The target is a response regulator receiver protein from Katanobacteria.

Target sequence: MTKKCILIIEDEPDILMLYKEFLAGAGFDVTTATNGEEGLTKIQEKKYDLILMDVMMPKVDGLGVLQTLKDAGKKIPTIVMLSNLSHDEAVKEALALGAKDYVIKSEVNPDQLLEKIKKYLD

Starting binder sequence: MSRRRRYFRRYRELYDERVRRDGRRYDERRYRRVERIMEEILEMLDEEEQERVFKALERRKSADQFFIFLVLLLYILLFRRRRRR

Structure prediction before any mutation:
Amino acid sequence: MTKKCILIIEDEPDILMLYKEFLAGAGFDVTTATNGEEGLTKIQEKKYDLILMDVMMPKVDGLGVLQTLKDAGKKIPTIVMLSNLSHDEAVKEALALGAKDYVIKSEVNPDQLLEKIKKYLD
Amino acid sequence: MSRRRRYFRRYRELYDERVRRDGRRYDERRYRRVERIMEEILEMLDEEEQERVFKALERRKSADQFFIFLVLLLYILLFRRRRRR
């Protein structure tokens, strides 16, 4: 049985590595990207079972990634926003652009996040 | 002078900055939770590990980043303890 593949797109290196370590320890195959441009490249190169993506990133931000994928006209992969930004317009825009869900990092504990991820992967 | 006091001072600085910027009231529940998490983490780490954690916490640019780092670290450390059994 192959491990599920998760891509995490997060520009803060310490937080990114902790999420990677936590999810890898939970049994997932985890790939990382540090900005939206790198994230887009990896999405184009490989199919991921789930993508966790921050909104606020330099260069191409998370909404920019979603817009790019929508404009390409291909099926949008399963993307869950994982961000501290809780502004209603950002949440609504991400969902309208095809994000599956929007999770606020400071309000969801790691085991709660894990339970949400398992549901999306079913 | 203790490492614990250094860690709490950094969190307080970031929290006070957030309150000044956003005008929000101080969240005592989260502050108490940060205190409990810090105590638990420090008990699981040796002196060298504690210094590395402190340096990483100093790089946090917001109270939310500080909190997220601590919660993630706590869960990772607890995960490792369960695996040793």
């Amino acid at each position: 049985m192959t491990k599920k593949c998760i891509l995490i797109i997060e520009d803060e290196p310490d937080i990114l590595m902790l999420y990677k370590e936590f999810l890898a320890g939970a049994g997932f195959d985890v790939t990382t990207a540090t900005n939206g441009e790198e994230g887009l490249t990896k999405i184009q190169e490989k199919k991921y079972d789930l993508i966790l993506m921050d909104v606020m990133m330099p260069k191409v931000d998370g909404l920019g990634v979603l817009q790019t994928l929508k404009d390409a006209g291909k099926k949008i992969p399963t993307i869950v926003m994982l961000s501290n930004l809780s502004h209603d317009e950002a949440v609504k825009e991400a969902l309208a652009l095809g994000a599956k869900d929007y999770v606020i990092k400071s309000e969801v504990n790691p085991d709660q996040l894990l339970e949400k991820i398992k549901k999306y992967l079913d | 002078m203790s490492r614990r006091r250094r860690y709490f001072r950094r969190y307080r600085e970031l929290y006070d900055e957030r309150v000044r910027r956003d005008g929000r009231r101080y969240d005592e529940r989260r502050y108490r939770r940060v205190e409990r998490i810090m105590e638990e983490i420090l008990e699981m780490l040796d002196e060298e590990e504690q210094e590395r954690v402190f340096k990483a916490l100093e790089r946090r640019k917001s109270a939310d980043q500080f909190f997220i780092f601590l919660v993630l670290l706590l869960y990772i450390l607890l995960f490792r303890r369960r695996r040793r059994r």

All structures and binding effects described here are computed, and none has been tested by experiment.

The first variant changes Leu72 to Phe and Arg83 to Gln, both in the binder's fourth helix. Leu72 rests against the target's Leu18 and Tyr19, while Arg83 only grazes its Gly25. Predicted affinity falls sharply, and the model finds no reliable bound arrangement. A rigid ring may crowd the space that leucine fills, although the paired edits leave the cause open. The starting design remains the current lead.

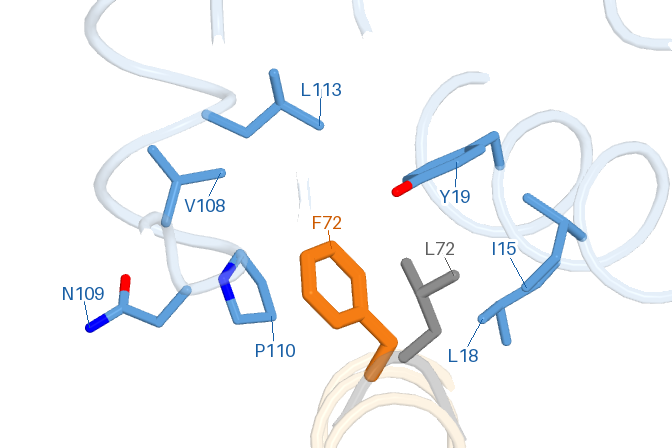
Leu72 to Phe near the target's Leu18 and Tyr19, with the old side chain gray, the new one orange and target residues blue. Dashes in these pictures mark polar contacts in a single prediction; the discussion ignores those that don't recur across predictions.

Arg83 to Leu is next combined with Arg30 to Ser, in the binder's second helix, where the arginine hydrogen-bonds to the backbone of the target's Ser106. The pair is predicted to be very harmful, leaving the binder's placement uncertain, and is dropped. Serine is probably too short to make that bond, but the edit near the target's Gly25 could also contribute.

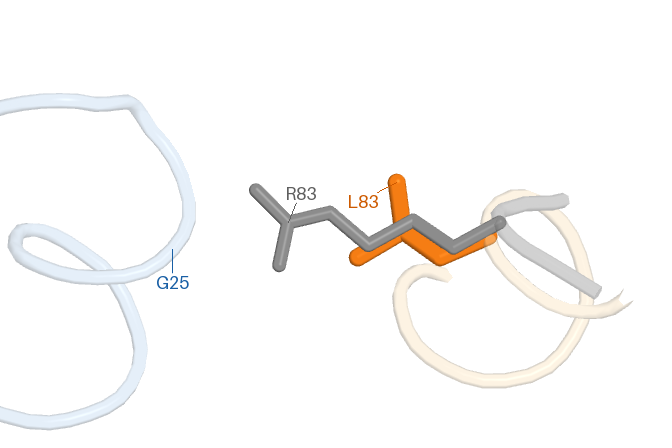
Arg83 to Leu beside the target's Gly25.

Another variant makes Leu72 to Ile and Tyr75 to Val. The leucine meets the target's Leu18 and Tyr19, and the tyrosine, a helical turn away, covers its Phe22, Pro110 and Asp111. The modeled interaction gets much weaker, with no dependable docking, so the current lead stands. Both replacements branch close to the backbone, which may suit the helix and its packing poorly.

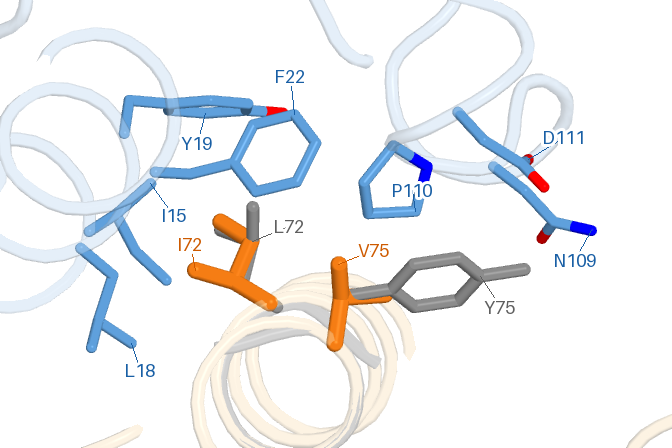
Tyr75 to Val and Leu72 to Ile, overlaid on the earlier pose, with the target's Leu18, Tyr19, Phe22 and Pro110.

Arg30 to His and Val71 to Tyr alter the binder residues that touch the target's Ser106 backbone and Pro110, respectively. Together they are expected to reduce affinity greatly, and neither is kept. No trustworthy complex emerges to explain why, though histidine has less reach than arginine and tyrosine needs far more room than valine.

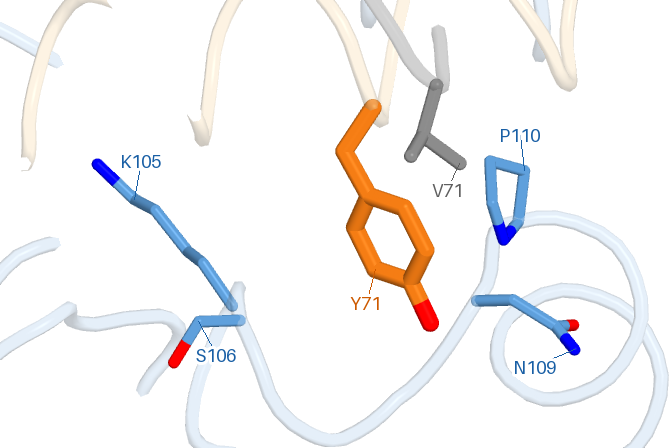
Val71 to Tyr near the target's Asn109 and Pro110.

Arg60 to Leu edits the binder loop before the fourth helix, where the arginine forms salt bridges with the target's Glu12 and Asp14. Predicted affinity increases, and this variant becomes the current lead. Leu60 lies against the target's Glu12 and Ile15, and the binder's Ala56, Gln65 and Leu73 gain contacts with Asp14, Ile15 and Leu18, respectively. The binder loses Arg30's hydrogen bond, Ile68's contact with Ser106 and Tyr75's with Phe22. Nonpolar packing around the target's Ile15 seems to be worth more than salt bridges, which often contribute little when exposed to water.

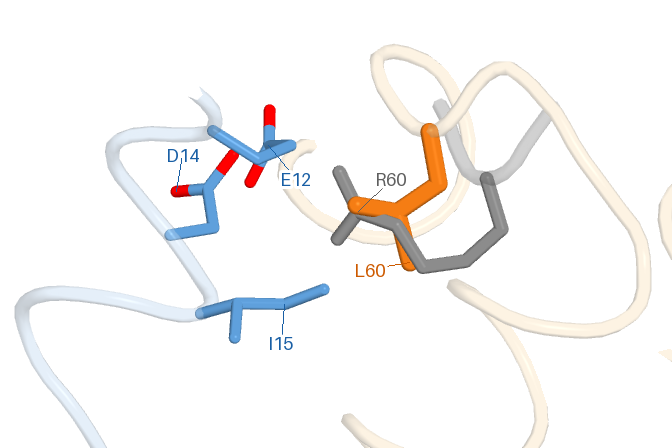
Arg60 to Leu beside the target's Glu12, Asp14 and Ile15.

Ala56 to Ile, in the binder's third helix, comes with Phe67 to Ser in the fourth. The alanine touches the target's Asp14 and the phenylalanine its Ser106. The pair is predicted to be harmless but no advance, and is not adopted. Ile56 still meets Asp14, while Ser67 has no lasting contact. The binder's Tyr75 regains the target's Phe22, but Leu60 loses Ile15 and Leu73 loses Leu18, so gains and losses may cancel.

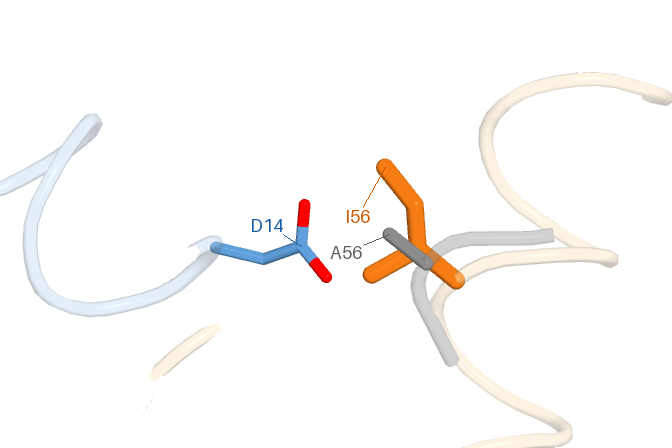
Ala56 to Ile against the target's Asp14.

Arg30 to Phe replaces a binder side chain that now only brushes the target's Ser106. The modeled interaction gets weaker, and arginine stays. Phe30 makes no persistent contact with the target. So faint a lost contact hardly explains the result; arginine's charge or its role within the binder may matter.

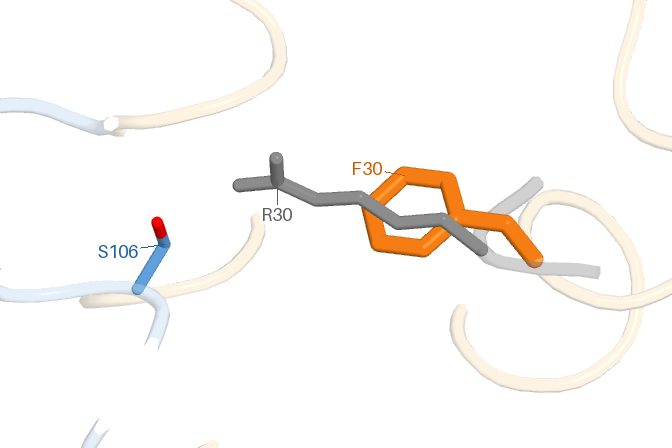
Arg30 to Phe near the target's Ser106.

Ile68 to Tyr and Phe69 to Leu change neighbors in the fourth helix. Ile68 sits against the target's Ile15 and Lys105, and Phe69 spans its Asp14, Ile15 and Leu18. Predicted affinity drops steeply, no convincing bound pose remains, and both edits are discarded. Tyrosine may overfill one space while leucine underfills the other.

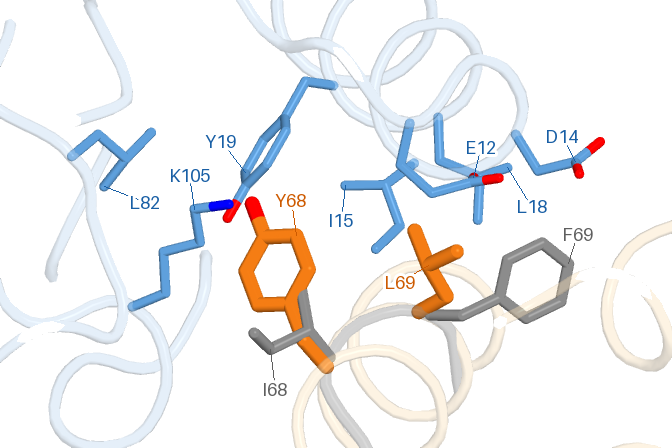
Ile68 to Tyr and Phe69 to Leu, overlaid on the earlier pose, with the target's Asp14, Ile15, Leu18 and Lys105.

Leu72 to Arg puts a charge where the binder's leucine nestles among the target's Leu18, Tyr19 and Pro110. This edit is predicted to be severely harmful and is rejected. The model cannot settle on a binding position, probably because burying a charge in this nonpolar patch is costly.

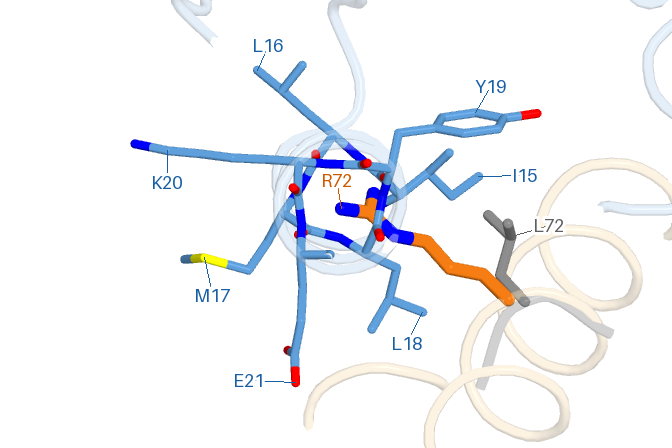
Leu72 to Arg, overlaid on the earlier pose, near the target's Leu18 and Tyr19.

Val71 to Gln is tried with Ile76 to Val. In the current lead, Val71 contacts the target's Pro110, and Ile76 its Leu18, Glu21 and Phe22. The variant is expected to enhance affinity greatly, and both edits are carried forward. Gln71 lightly touches the target's Val108, Asn109 and Pro110, while Val76 retains Glu21 and Phe22. The binder's Ile68 recovers Ser106, and Leu72 trades Pro110 for Phe22. A flexible polar side chain beside the target's loop and a smaller one against its helix may let the binder seat better, though their shares cannot be separated here.

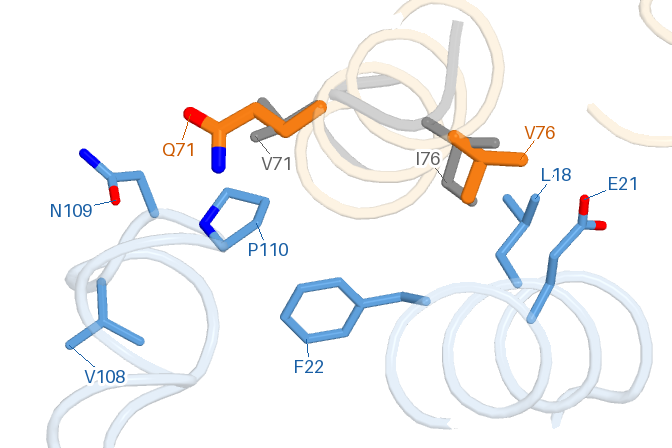
Ile76 to Val and Val71 to Gln, with the target's Glu21, Phe22, Asn109 and Pro110.

Ala56 to Met and Leu72 to Met follow, at binder positions facing the target's Asp14 and its Leu18, Tyr19 and Phe22, respectively. Predicted affinity is essentially unchanged, so the current lead is retained. Both methionines preserve those contacts, and Met72 also reaches the target's Pro110. The binder's Gln71 gains a hydrogen bond to the Val108 backbone and Tyr75 meets Asn109, while Ile68 loses Ser106. Being nonpolar and flexible, methionine can probably mold itself to leucine's space.

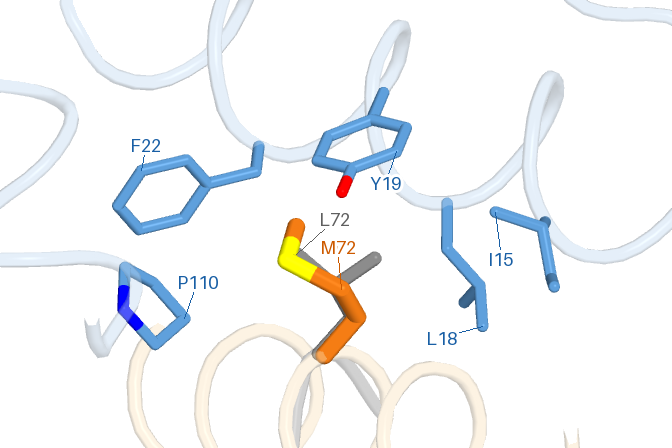
Leu72 to Met among the target's Leu18, Tyr19, Phe22 and Pro110.

Ala56 to Lys and Arg59 to Asn both face the target's Asp14, which the alanine touches and the arginine holds in a salt bridge. The combination is expected to reduce affinity and is set aside. Lys56 makes its own salt bridge to Asp14, but Asn59 has no stable contact, and the binder's Ile68 loses the target's Ser106. Since position 56 has accepted larger residues, the likelier explanation is that lysine there cannot substitute for Arg59.

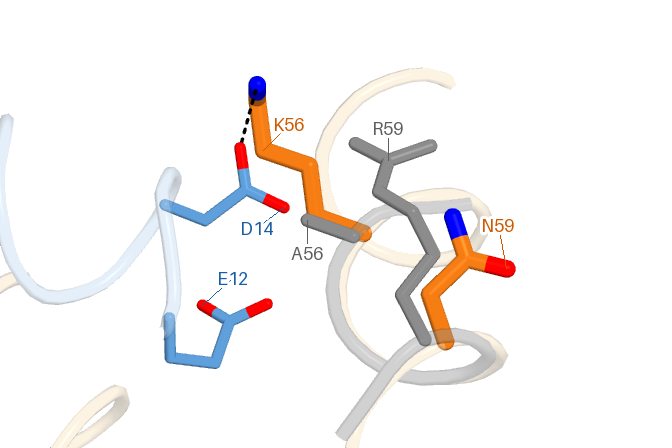
Ala56 to Lys and Arg59 to Asn near the target's Glu12 and Asp14.

Phe67 to Asn and Leu73 to Met replace a binder residue that skims the target's Ser106 and one that leans on its Leu18. The modeled interaction gets far weaker, and neither edit survives. Asn67 sits clear of the target, Met73 still meets Leu18, and the binder's Ile68 loses Ser106. These modest shifts do not explain so large a drop. The earlier tolerance of Ser67 casts some suspicion on Met73.

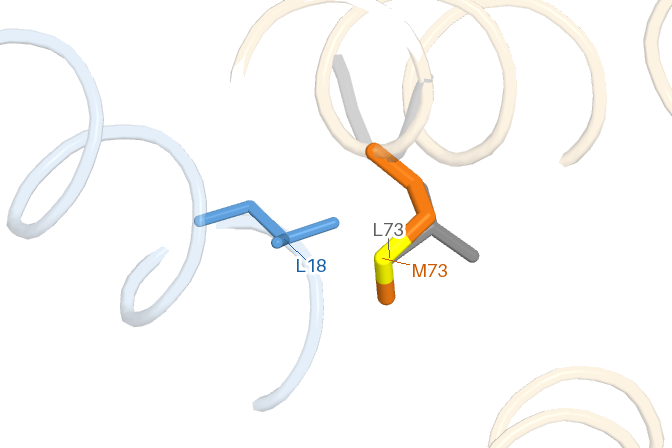
Leu73 to Met against the target's Leu18.

Tyr75 to Ala and Phe79 to Gln remove aromatic rings from the fourth helix. The tyrosine contacts the target's Phe22 and Pro110, and the phenylalanine its Gly25. The pair is predicted to be helpful, giving a new current lead. Ala75 keeps both contacts, while Gln79 lies against Phe22 and Gly25 and hydrogen-bonds to the Phe22 backbone. The binder's Leu72 exchanges Phe22 for Pro110. Alanine, unlike the valine tried earlier, favors a helix and may allow a close approach, while glutamine adds a polar anchor; either could account for the gain.

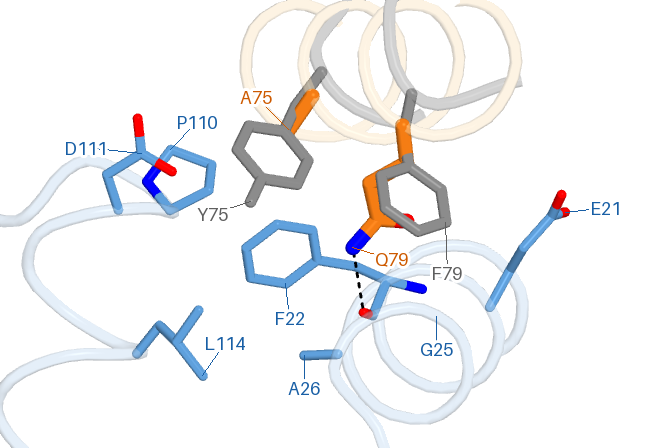
Tyr75 to Ala and Phe79 to Gln, with the target's Phe22, Gly25 and Pro110.

Gln71 to Val restores the binder's original residue where glutamine now rests on the target's Asn109 and Pro110. Predicted affinity decreases markedly, so glutamine stays. The binder shifts, bringing Val71 onto the target's Leu18 and Tyr19 and taking Leu60 away from its Ile15. This isolated edit suggests that Gln71 helps set the helix's position, whereas valine draws that side of the helix toward the nonpolar patch.

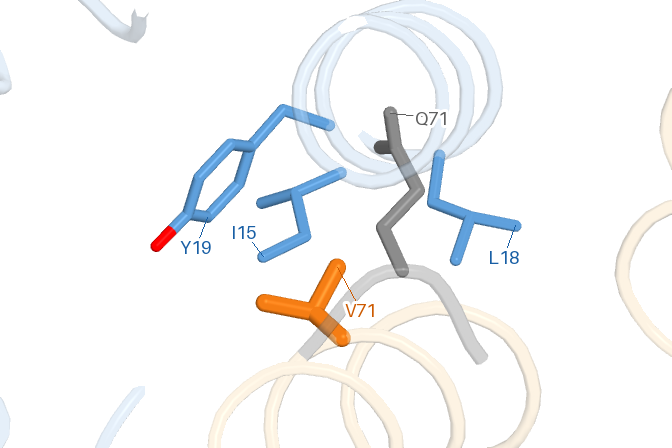
Gln71 to Val, with the old binder overlaid on the new pose, near the target's Ile15, Leu18 and Tyr19.

Gln65 to Asn and Arg80 to Leu lie toward opposite ends of the fourth helix. Gln65 touches the target's Ile15, and Arg80 forms a salt bridge with its Glu21. The modeled interaction gets weaker, and the current lead holds. Asn65 hydrogen-bonds to the target's Asn84, Leu80 makes no consistent contact, and the binder's Leu60 loses Ile15. The new bond apparently cannot repay the lost packing and charge pairing.

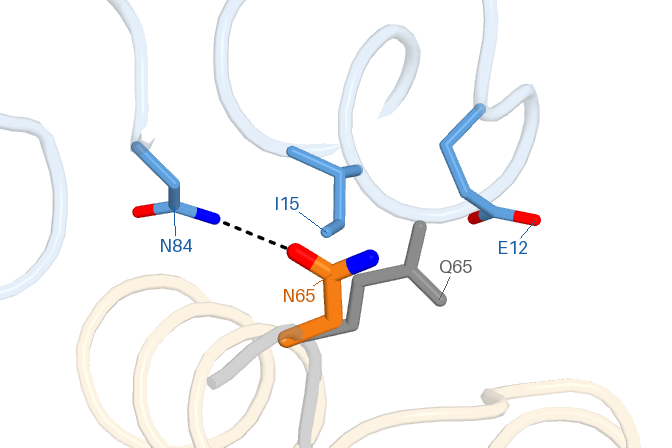
Gln65 to Asn, with the target's Glu12, Ile15 and Asn84.

Arg81 to His changes a fourth-helix residue with no regular target contact. The edit is predicted to be harmless, without a benefit that would earn it a place. His81 also stays off the target, which probably explains the indifference.

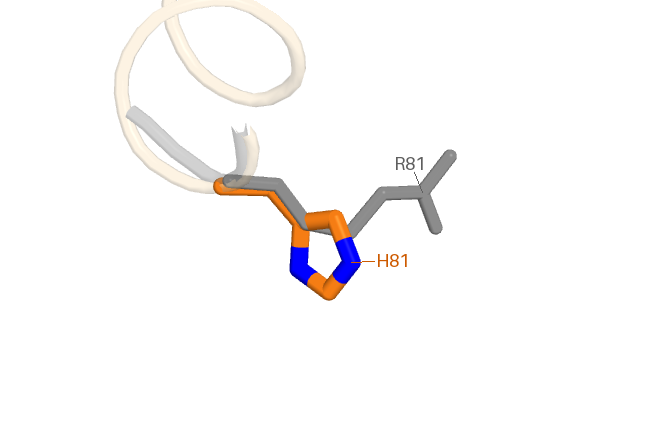
Arg81 to His, with no target residue close enough to be drawn.

Leu73 to Trp enlarges a binder side chain adjoining the target's Leu18. It is expected to reduce affinity substantially and is not retained. Trp73 still touches Leu18, but the binder's Leu60 loses the target's Ile15. Taken with the Met73 variant, this suggests that leucine's particular shape matters more than simply having a nonpolar contact.

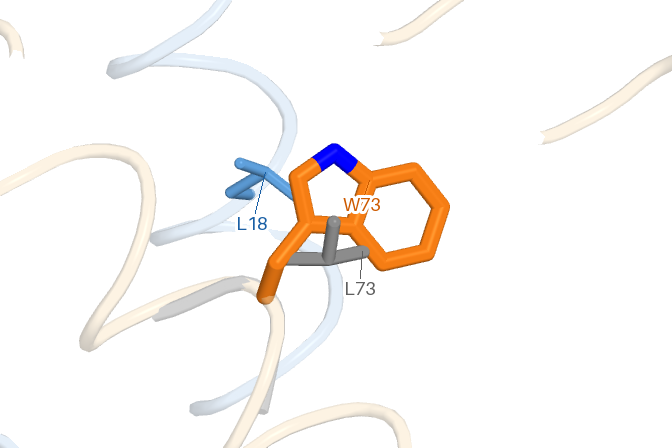
Leu73 to Trp against the target's Leu18.

Phe66 to Val and Ile68 to Val shrink two fourth-helix residues. Phe66 has no sustained target contact, whereas Ile68 meets the target's Ile15, Lys105 and Ser106. Predicted affinity stays about level, and the current lead is unchanged. Val66 remains off the target, Val68 preserves isoleucine's contacts, and the binder's Phe67 picks up Ser106. A compact branched side chain seems sufficient at position 68.

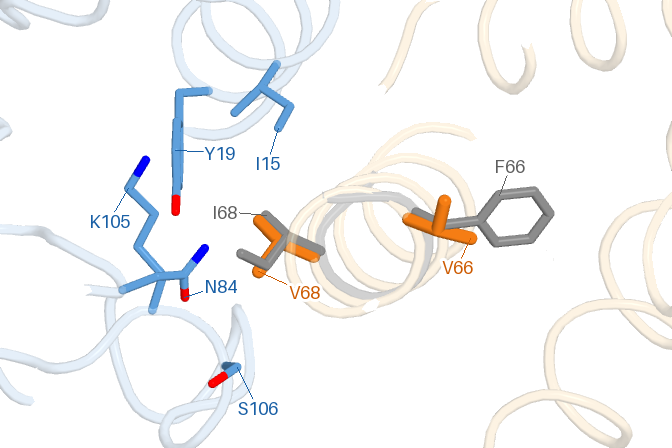
Ile68 to Val and Phe66 to Val, with the target's Ile15, Lys105 and Ser106.

The best design overall carries Arg60 to Leu, Val71 to Gln, Tyr75 to Ala, Ile76 to Val and Phe79 to Gln. Its interface is modeled with confidence, and its predicted binding is far better than the starting design's.

Final binder sequence: MSRRRRYFRRYRELYDERVRRDGRRYDERRYRRVERIMEEILEMLDEEEQERVFKALERLKSADQFFIFLQLLLAVLLQRRRRRR

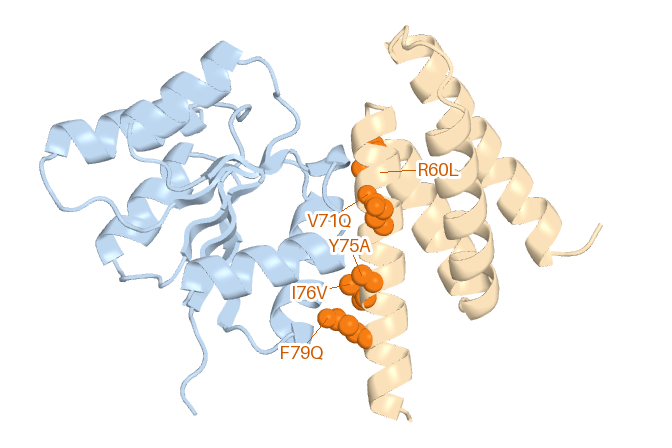
The whole final complex, with the target pale blue, the binder pale orange and side chains that differ from the start as orange spheres.

The predictions favor a binder helix laid along the target's Ile15, Leu18, Tyr19, Phe22 and Pro110. Its nonpolar center uses Ile or Val at binder position 68, Phe at 69, Leu or Met at 72 and Leu at 73, with a loop leucine at 60 covering the target's Ile15. Near the target's Phe22, the small Ala75 and Val76 are favored, although each was introduced with a partner edit.

Around that center, the models favor polar side chains with reach: binder Gln71 beside the target's Asn109 and Pro110, Gln79 at the Phe22 backbone, Gln65 over Ile15, and Arg59 and Arg80 paired with Asp14 and Glu21. Of these, only Gln71 is supported by an isolated edit. Binder positions 56, 66 and 81 appear more forgiving. The clearest things to avoid, as predicted, are arginine at 72, tryptophan at 73, valine at 71 and phenylalanine in place of Arg30, while paired edits also caution against aromatic rings at 68, 71 and 72.